A patch of short polar side chains, charged groups and exposed backbone offers an antibody little hydrophobic surface to bury, and every hydrogen bond made there has to compete with water. That was the problem posed by this site on aspartate kinase from Alphaproteobacteria. The structures and binding outcomes described here are computational estimates, and none has been measured.

Target sequence: MPHAINLRAVPGVFSVARLSPDATLPAWFDGPGFSAMVRSDDELTLVCLQDRVPTTVEVEPNWRCLRSLGPIPFNATGILQSLIQPISEQGIGVFVLCTFDGEHILVPEKDWDKAAVSLQEAGHVFVS

Starting antibody Fv: VH: QVQLQESGPGLVKPSETLSLTCTVSGFSDKGFVVHWVRQAPGKGLEWLGVIFSTGTANYNTPFTSRLTISVDTSKNQFSLKLSSVTAADTAVYYCARNEDGLLLHWGQGTLVTVSS VL: EIVLTQSPDFQSVTPKEKVTITCRASQSIGNELHWYQQKPDQSPKLLIKHASESLSGIPSRFSGSGSGTDFTLTINSLEAEDAATYYCQQNNILPSTFGQGTKLEIK

This is the structural model for those sequences.
Amino acid sequence: MPHAINLRAVPGVFSVARLSPDATLPAWFDGPGFSAMVRSDDELTLVCLQDRVPTTVEVEPNWRCLRSLGPIPFNATGILQSLIQPISEQGIGVFVLCTFDGEHILVPEKDWDKAAVSLQEAGHVFVS
Amino acid sequence: QVQLQESGPGLVKPSETLSLTCTVSGFSDKGFVVHWVRQAPGKGLEWLGVIFSTGTANYNTPFTSRLTISVDTSKNQFSLKLSSVTAADTAVYYCARNEDGLLLHWGQGTLVTVSS
Amino acid sequence: EIVLTQSPDFQSVTPKEKVTITCRASQSIGNELHWYQQKPDQSPKLLIKHASESLSGIPSRFSGSGSGTDFTLTINSLEAEDAATYYCQQNNILPSTFGQGTKLEIK
């Protein structure tokens, strides 16, 4: 039985920015709204509202964001797959962040309507 | 250590195309982001444009119709072409590597004189 | 386009004195203002990043301050080797822009 997940559109348009792994967190990263930082040996990736990112920063621009709403147990299986599979079947690439309370899934703005329809047809519900 | 070196002809005739190459030595598995900046004799620094590691370029507004910046990633060579030059385009031309928004590494510059 | 206006354009200075150079941005740029030194016949060299952060190897007599629209480069106890032209730069919003430059000479 596939999971029916409640989803919410996160307001705004987002960029995925790339900085060098040892860069100091820039002041423009601070602010309201959804944001994420991933630092590893070889990169610093910052996700935030697009209007905050300077135009000289290398980005993948023009992402919309949806959020899965809980509660979702850590031991539940197939949750992420049930969300991304309908989108992938439409040939749409995504950027995914899995956190303690669920998923934030970035979808190209140009593909948003198609992705949203595909998720609804798969049984998921946008609650706002 | 990243090093940059500009090269090209030192003399260009009016109305012709100025063509420069910037060769970047050093390693980057993600490519380089390179800016071009010029300086007319006795004058200040003037930003011309940037090329990102994706190959996308952005130009300063006065140059959008005349300027092309490109890259050959297999050689780490960056090209600048400025068409329809006049004496006002006489300058030292620099390439500089962008690292996190900072121009840390500059070439030595090459003087291009536009004269008939 | 963000215009950066430096002051003064030129200053003749006695060694060991304090020198202050200002840069004013036409709109707020937070702390994204950088200072470069250019000696005759040389390429520019980055001194101060993000308004106030000195690069490694830069003498401690150089310091920067400011945020928003008003920025200052200070040389505390000028040395003869500091004779150069100094530029502020913003590289945050394209097109990237430089101030017009401040030339320092030693008396």

Numbering is sequential along each chain; antibody residues are marked VH or VL, and all others belong to the target. At the start, VL N91, VL N92 and VL L94 of CDR-L3 lay along the target loop P54–T56. VH F52 rested against T56 and E58, and VH K30 against R18. VH S53 hydrogen-bonded to R18 and E58, and VH D100 to S20. Each trial was compared with its parent, the best design up to then.

Trial 1 made VL G30R/N91D. The CDR-L1 glycine had no lasting contact, while the asparagine touched T56 and bonded to it through its own backbone. The pair scored above the start and became the parent. VL R30 lay against R52 and bonded to its backbone. VL D91 bonded to T56 by its side chain and to T55 by its backbone, as VL N92 let go of P54 and T55. VH H35, VH N98 and VH G101 also closed around T56. A better seating of that threonine may explain the gain, though neither mutation was tested alone.

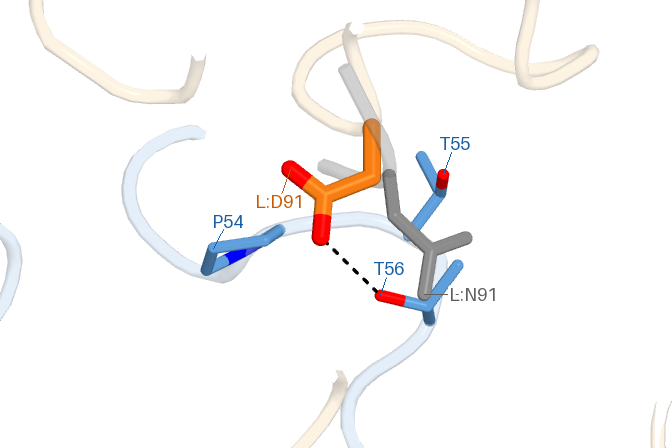
VL N91D beside target P54, T55 and T56, with the old binder laid onto the new pose, the old side chain gray, the new one orange and the target blue. Dashes in these pictures mark polar contacts in a single prediction; the text goes by what most predictions agree on, which may be fewer bonds.

Trial 2 combined VH S28T/N98S/D100S with VL E32D. VH S28 had no steady contact, VH N98 bonded to the T56 backbone, VH D100 touched L19 and bonded to S20, and VL E32 leaned on P54. The variant scored far below the parent and could not be placed reliably on the target. Shortening three contacting side chains at once probably left their partners out of reach.

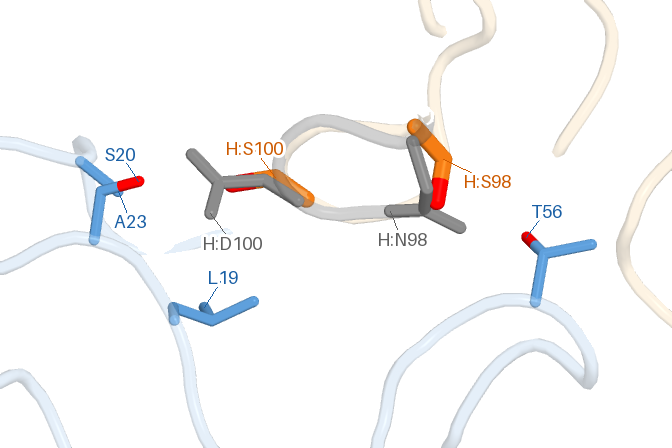
VH N98S/D100S laid onto the parent's pose, near target L19, S20 and T56.

In trial 3, VH K30R/S53D/G101Y came with VL D91Y. VH K30 had contacted R18 and the D42 backbone, VH S53 had bonded to R18 and E58, and VH G101 and VL D91 had both bonded to T56. Predicted binding was greatly diminished, and no dependable pose emerged. Two tyrosines may have crowded the threonine loop, and an aspartate beside E58 may have repelled it.

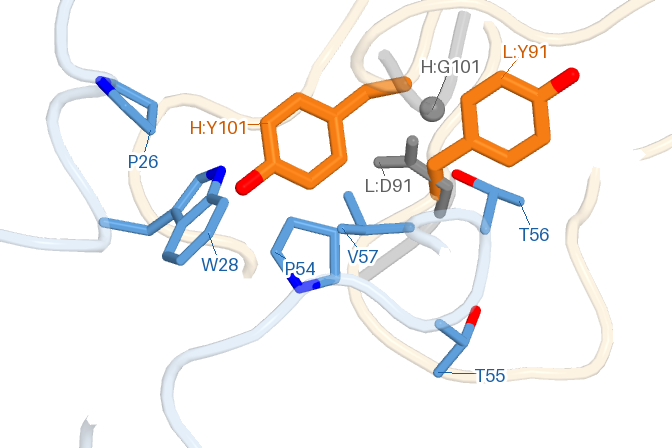
VL D91Y and VH G101Y laid onto the parent's pose, around target W28 and P54–V57.

Trial 4 introduced VH H35Y/F52K and VL R30Y/D91Q. The histidine had touched T56, the phenylalanine V57 and E58, the arginine R52, and the aspartate both threonines. This set scored far below the parent, its position on the target uncertain. Larger side chains on both sides of T56 were one plausible cause among several.

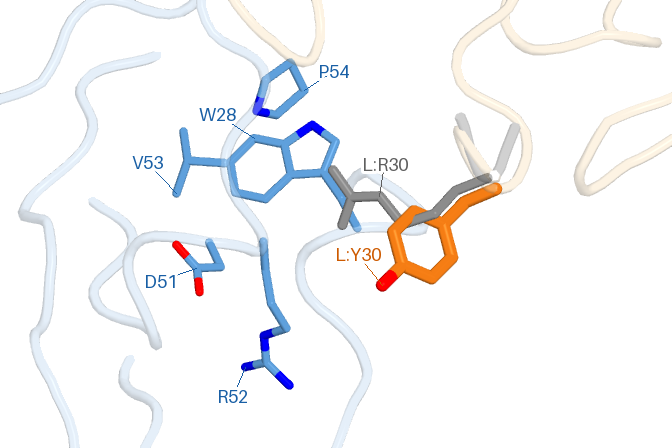
VL R30Y laid onto the parent's pose, near target W28, D51 and R52.

Trial 5 paired VH N98S with VL R30Y, replacing side chains that bonded to the backbone of T56 and R52, respectively. Together they were predicted to diminish binding sharply, and gave no credible complex. Serine may have been too short, and tyrosine too rigid, to reproduce those bonds.

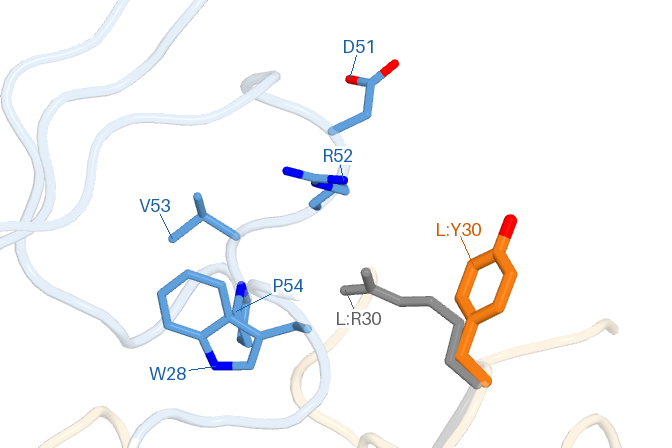
VL R30Y beside target D51–P54, with the variant laid onto the parent's pose.

VH K30Y/H35L, in trial 6, changed the lysine at R18 and D42 and the histidine against T56. It scored far below the parent, without a trustworthy pose. The lysine's charge may have suited the acidic D42 and E43, or a branched leucine may have fitted poorly where a flat ring had been.

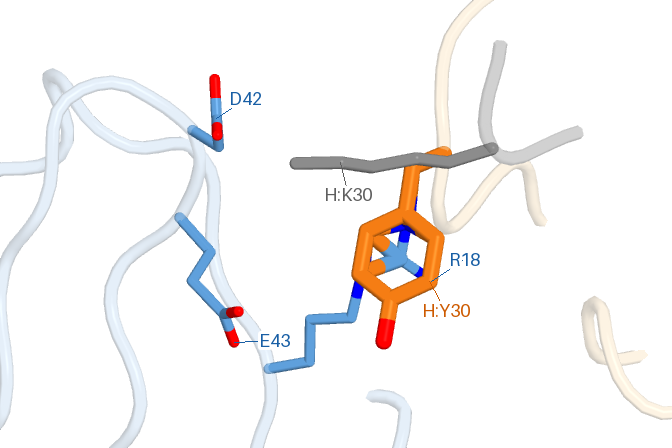
VH K30Y with target R18, D42 and E43.

Trial 7 made VH G31H/L103F and VL L94Y/S96V. Of the old residues, only VL L94 had a steady contact, with T55. The mutations were predicted to boost binding, and all were carried forward. VH H31 now rested on R18 and VH F103 on T56, while VL Y94 kept the T55 contact and VL V96 grazed both threonines. VH S53 lost its bond to R18. Added packing from previously idle positions probably outweighed that loss, although the credit belongs to the set.

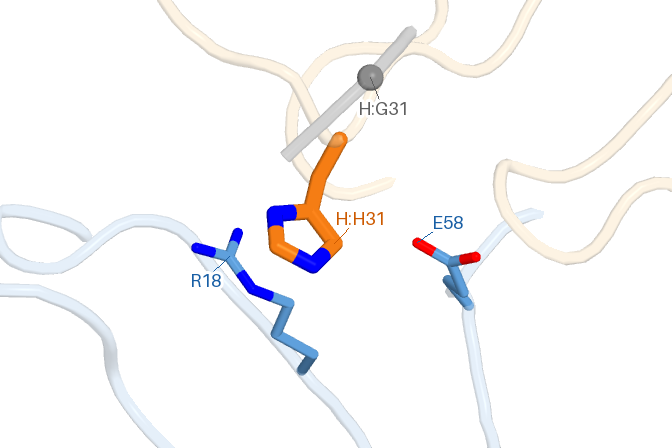
VH G31H with target R18 and E58.

Trial 8 joined VH F52G/S53G to VL E32K/I93L. The two CDR-H2 residues had held E58 by packing and hydrogen bonds, VL E32 had touched P54, and VL I93 had brushed T55. The result scored far below the parent and had no reliable placement. The glycines removed the side chains holding E58 and may have loosened the loop; the charge reversal could also have contributed.

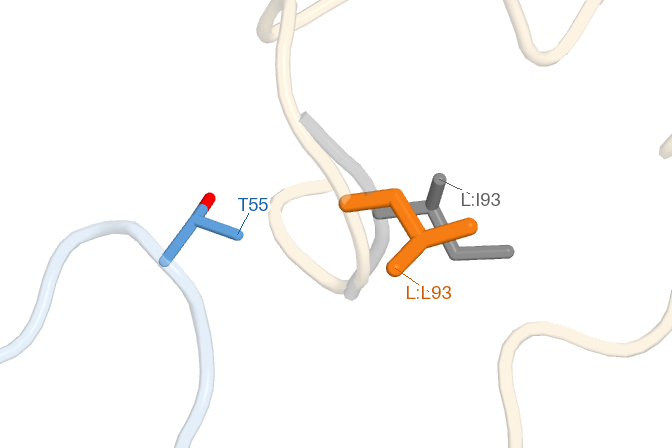
VL I93L laid onto the parent's pose, next to target T55.

In trial 9, VH G101A and VL E32D altered the glycine whose backbone bonded to T56 and the glutamate against P54. Predicted binding was severely diminished, leaving the pose unresolved. CDR-H3 may have lacked room for a methyl group or needed a conformation that favors glycine, but the shortened acid could not be excluded.

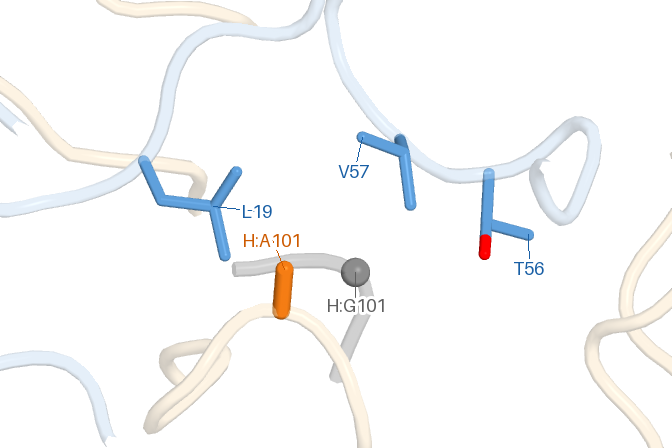
VH G101A with target L19, T56 and V57.

Trial 10 tested VH N98G/D100E with VL R30W/V96Y. The first three positions had bonded to the backbone of T56, S20 and R52, respectively, and the valine had skimmed the threonines. The variant scored far below the parent, with no convincing pose. Disturbing three backbone anchors while adding bulk beside the threonines was probably more than the interface could absorb.

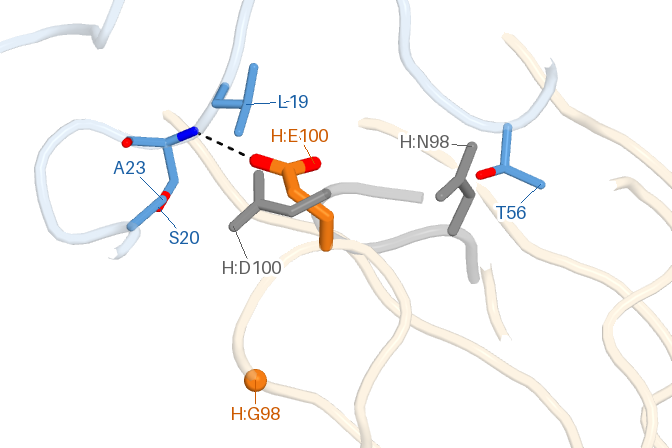
VH N98G/D100E with target L19, S20 and T56.

Trial 11 made VH T54N/E99Q. The CDR-H2 threonine had only lightly touched E58 and E60, and the CDR-H3 glutamate had no persistent contact. This design scored above the parent and replaced it. VH N54 formed a hydrogen bond to E60, its amide presumably reaching a carboxylate that the shorter threonine could not. VH Q99 still had no steady partner, but removing a negative charge near an acidic site may also have helped.

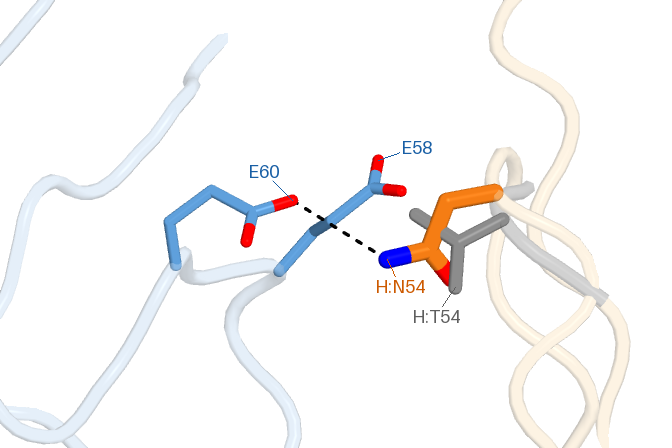
VH T54N with target E58 and E60.

VH D100N and VL E32D made up trial 12, changing the aspartate at L19 and S20 and the glutamate at P54. They were predicted to diminish binding. Both new residues kept the old contacts, and VL R30 even gained a bond to the D51 backbone, so the contacts did not explain the decline. Because the pose survived VL E32D here, the accompanying mutations seemed likelier causes of the large losses in trials 2 and 9, though the parents differed.

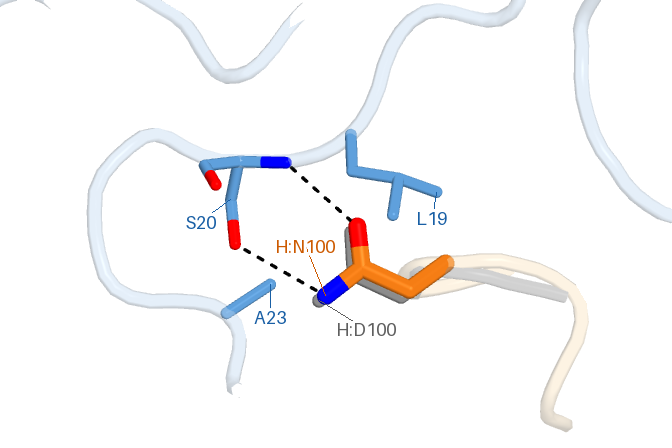
VH D100N with target L19, S20 and A23.

Trial 13, VL E32M/D91W, replaced the acid against P54 and the acid bonded to T55 and T56. It scored far below the parent, and its binding mode was unclear. Tryptophan cannot accept hydrogen bonds as a carboxylate does and was probably too large, consistent with the losses in variants carrying tyrosine or glutamine there.

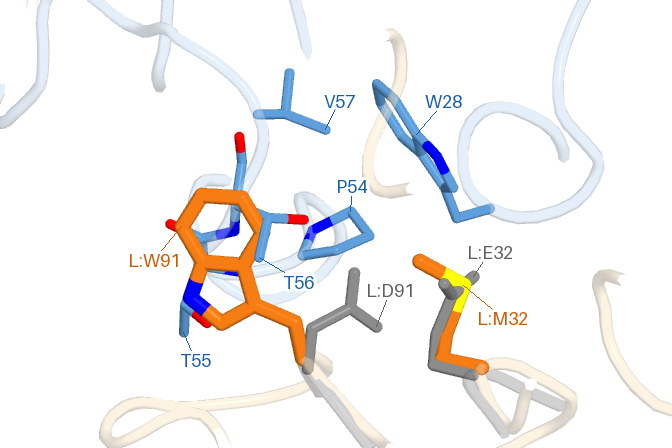
VL E32M/D91W laid onto the parent's pose, near target W28 and P54–V57.

In trial 14, VH F52A/D100F removed the ring against E58 and put one in place of the aspartate bonded to S20. The exchange was predicted to diminish binding greatly and yielded no dependable complex. Alanine would cover little of E58, and phenylalanine has no polar group for S20, so either could have been responsible.

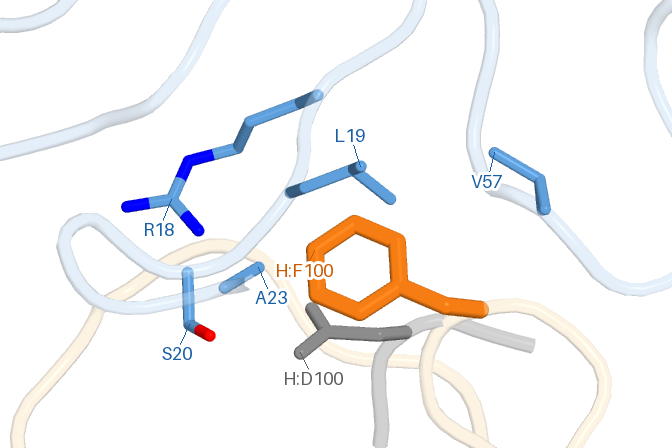
VH D100F laid onto the parent's pose, near target R18, L19 and S20.

Trial 15 combined VH V33N, at a valine just touching E58, with VL R30H, at the arginine holding R52. The design scored far below the parent and could not be positioned with confidence. Histidine, like tyrosine and tryptophan before it, may have lacked arginine's flexible reach to the backbone, although each came with other mutations.

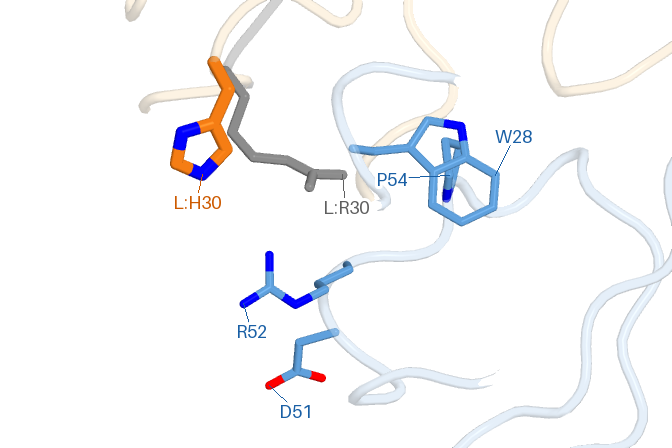
VL R30H laid onto the parent's pose, near target D51, R52 and P54.

Trial 16 brought together VH F103Y and VL Y94H, at the rings resting on T56 and T55. It scored below the parent. Both new rings made only glancing contact, VH N98 lost its bond to the T56 backbone, and VL D91 lost a backbone bond to T55. Changing the rings' size and polarity apparently unsettled the loop and the hydrogen bonds around it.

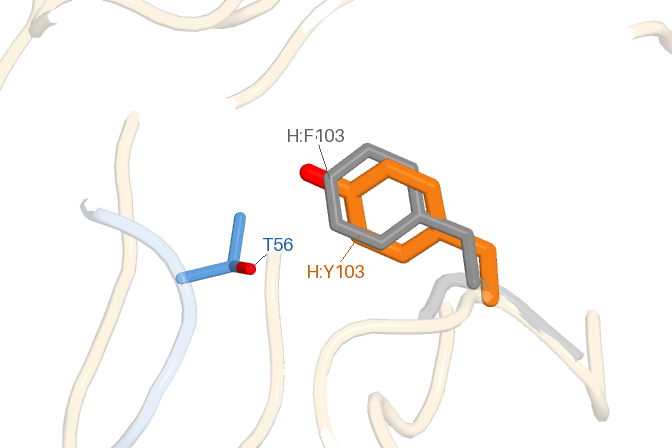
VH F103Y with target T56.

The best design was that of trial 11, carrying VH G31H/T54N/E99Q/L103F and VL G30R/N91D/L94Y/S96V. It scored far above the start, with moderate confidence in its predicted interface.

Final sequence: VH: QVQLQESGPGLVKPSETLSLTCTVSGFSDKHFVVHWVRQAPGKGLEWLGVIFSNGTANYNTPFTSRLTISVDTSKNQFSLKLSSVTAADTAVYYCARNQDGLFLHWGQGTLVTVSS VL: EIVLTQSPDFQSVTPKEKVTITCRASQSIRNELHWYQQKPDQSPKLLIKHASESLSGIPSRFSGSGSGTDFTLTINSLEAEDAATYYCQQDNIYPVTFGQGTKLEIK

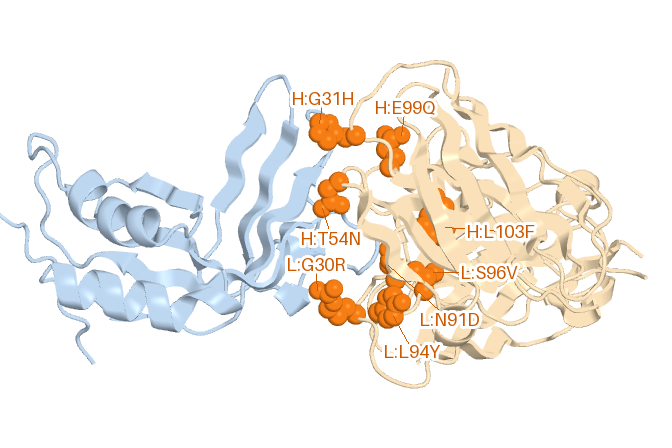
The whole final complex, with the target pale blue, the antibody pale orange and the side chains that differ from the start as orange spheres.

Taken together, the predictions favored a close enclosure of target T55 and T56. Compact residues supplied the hydrogen bonds (VL D91, VH N98 and the backbone of VH G101), and rings supplied the packing (VH H35, VH F103 and VL Y94). Around that center, they favored a long donor at VL R30 for the R52 backbone, a short acid at VH D100 for S20, VL E32 against P54 and VH H31 against R18. The target's E58 and E60 were best met by the ring of VH F52 and the neutral donors VH S53 and VH N54.

Mutations always came in groups, so these individual preferences are inferences. The predictions argued against enlarging VL D91 or VH G101, shortening VH N98, replacing VH D100, putting a ring at VL R30 or taking one from VH F52. They favored adding contacts from positions that had made few or none, while preserving the hydrogen bonds to the target's backbone.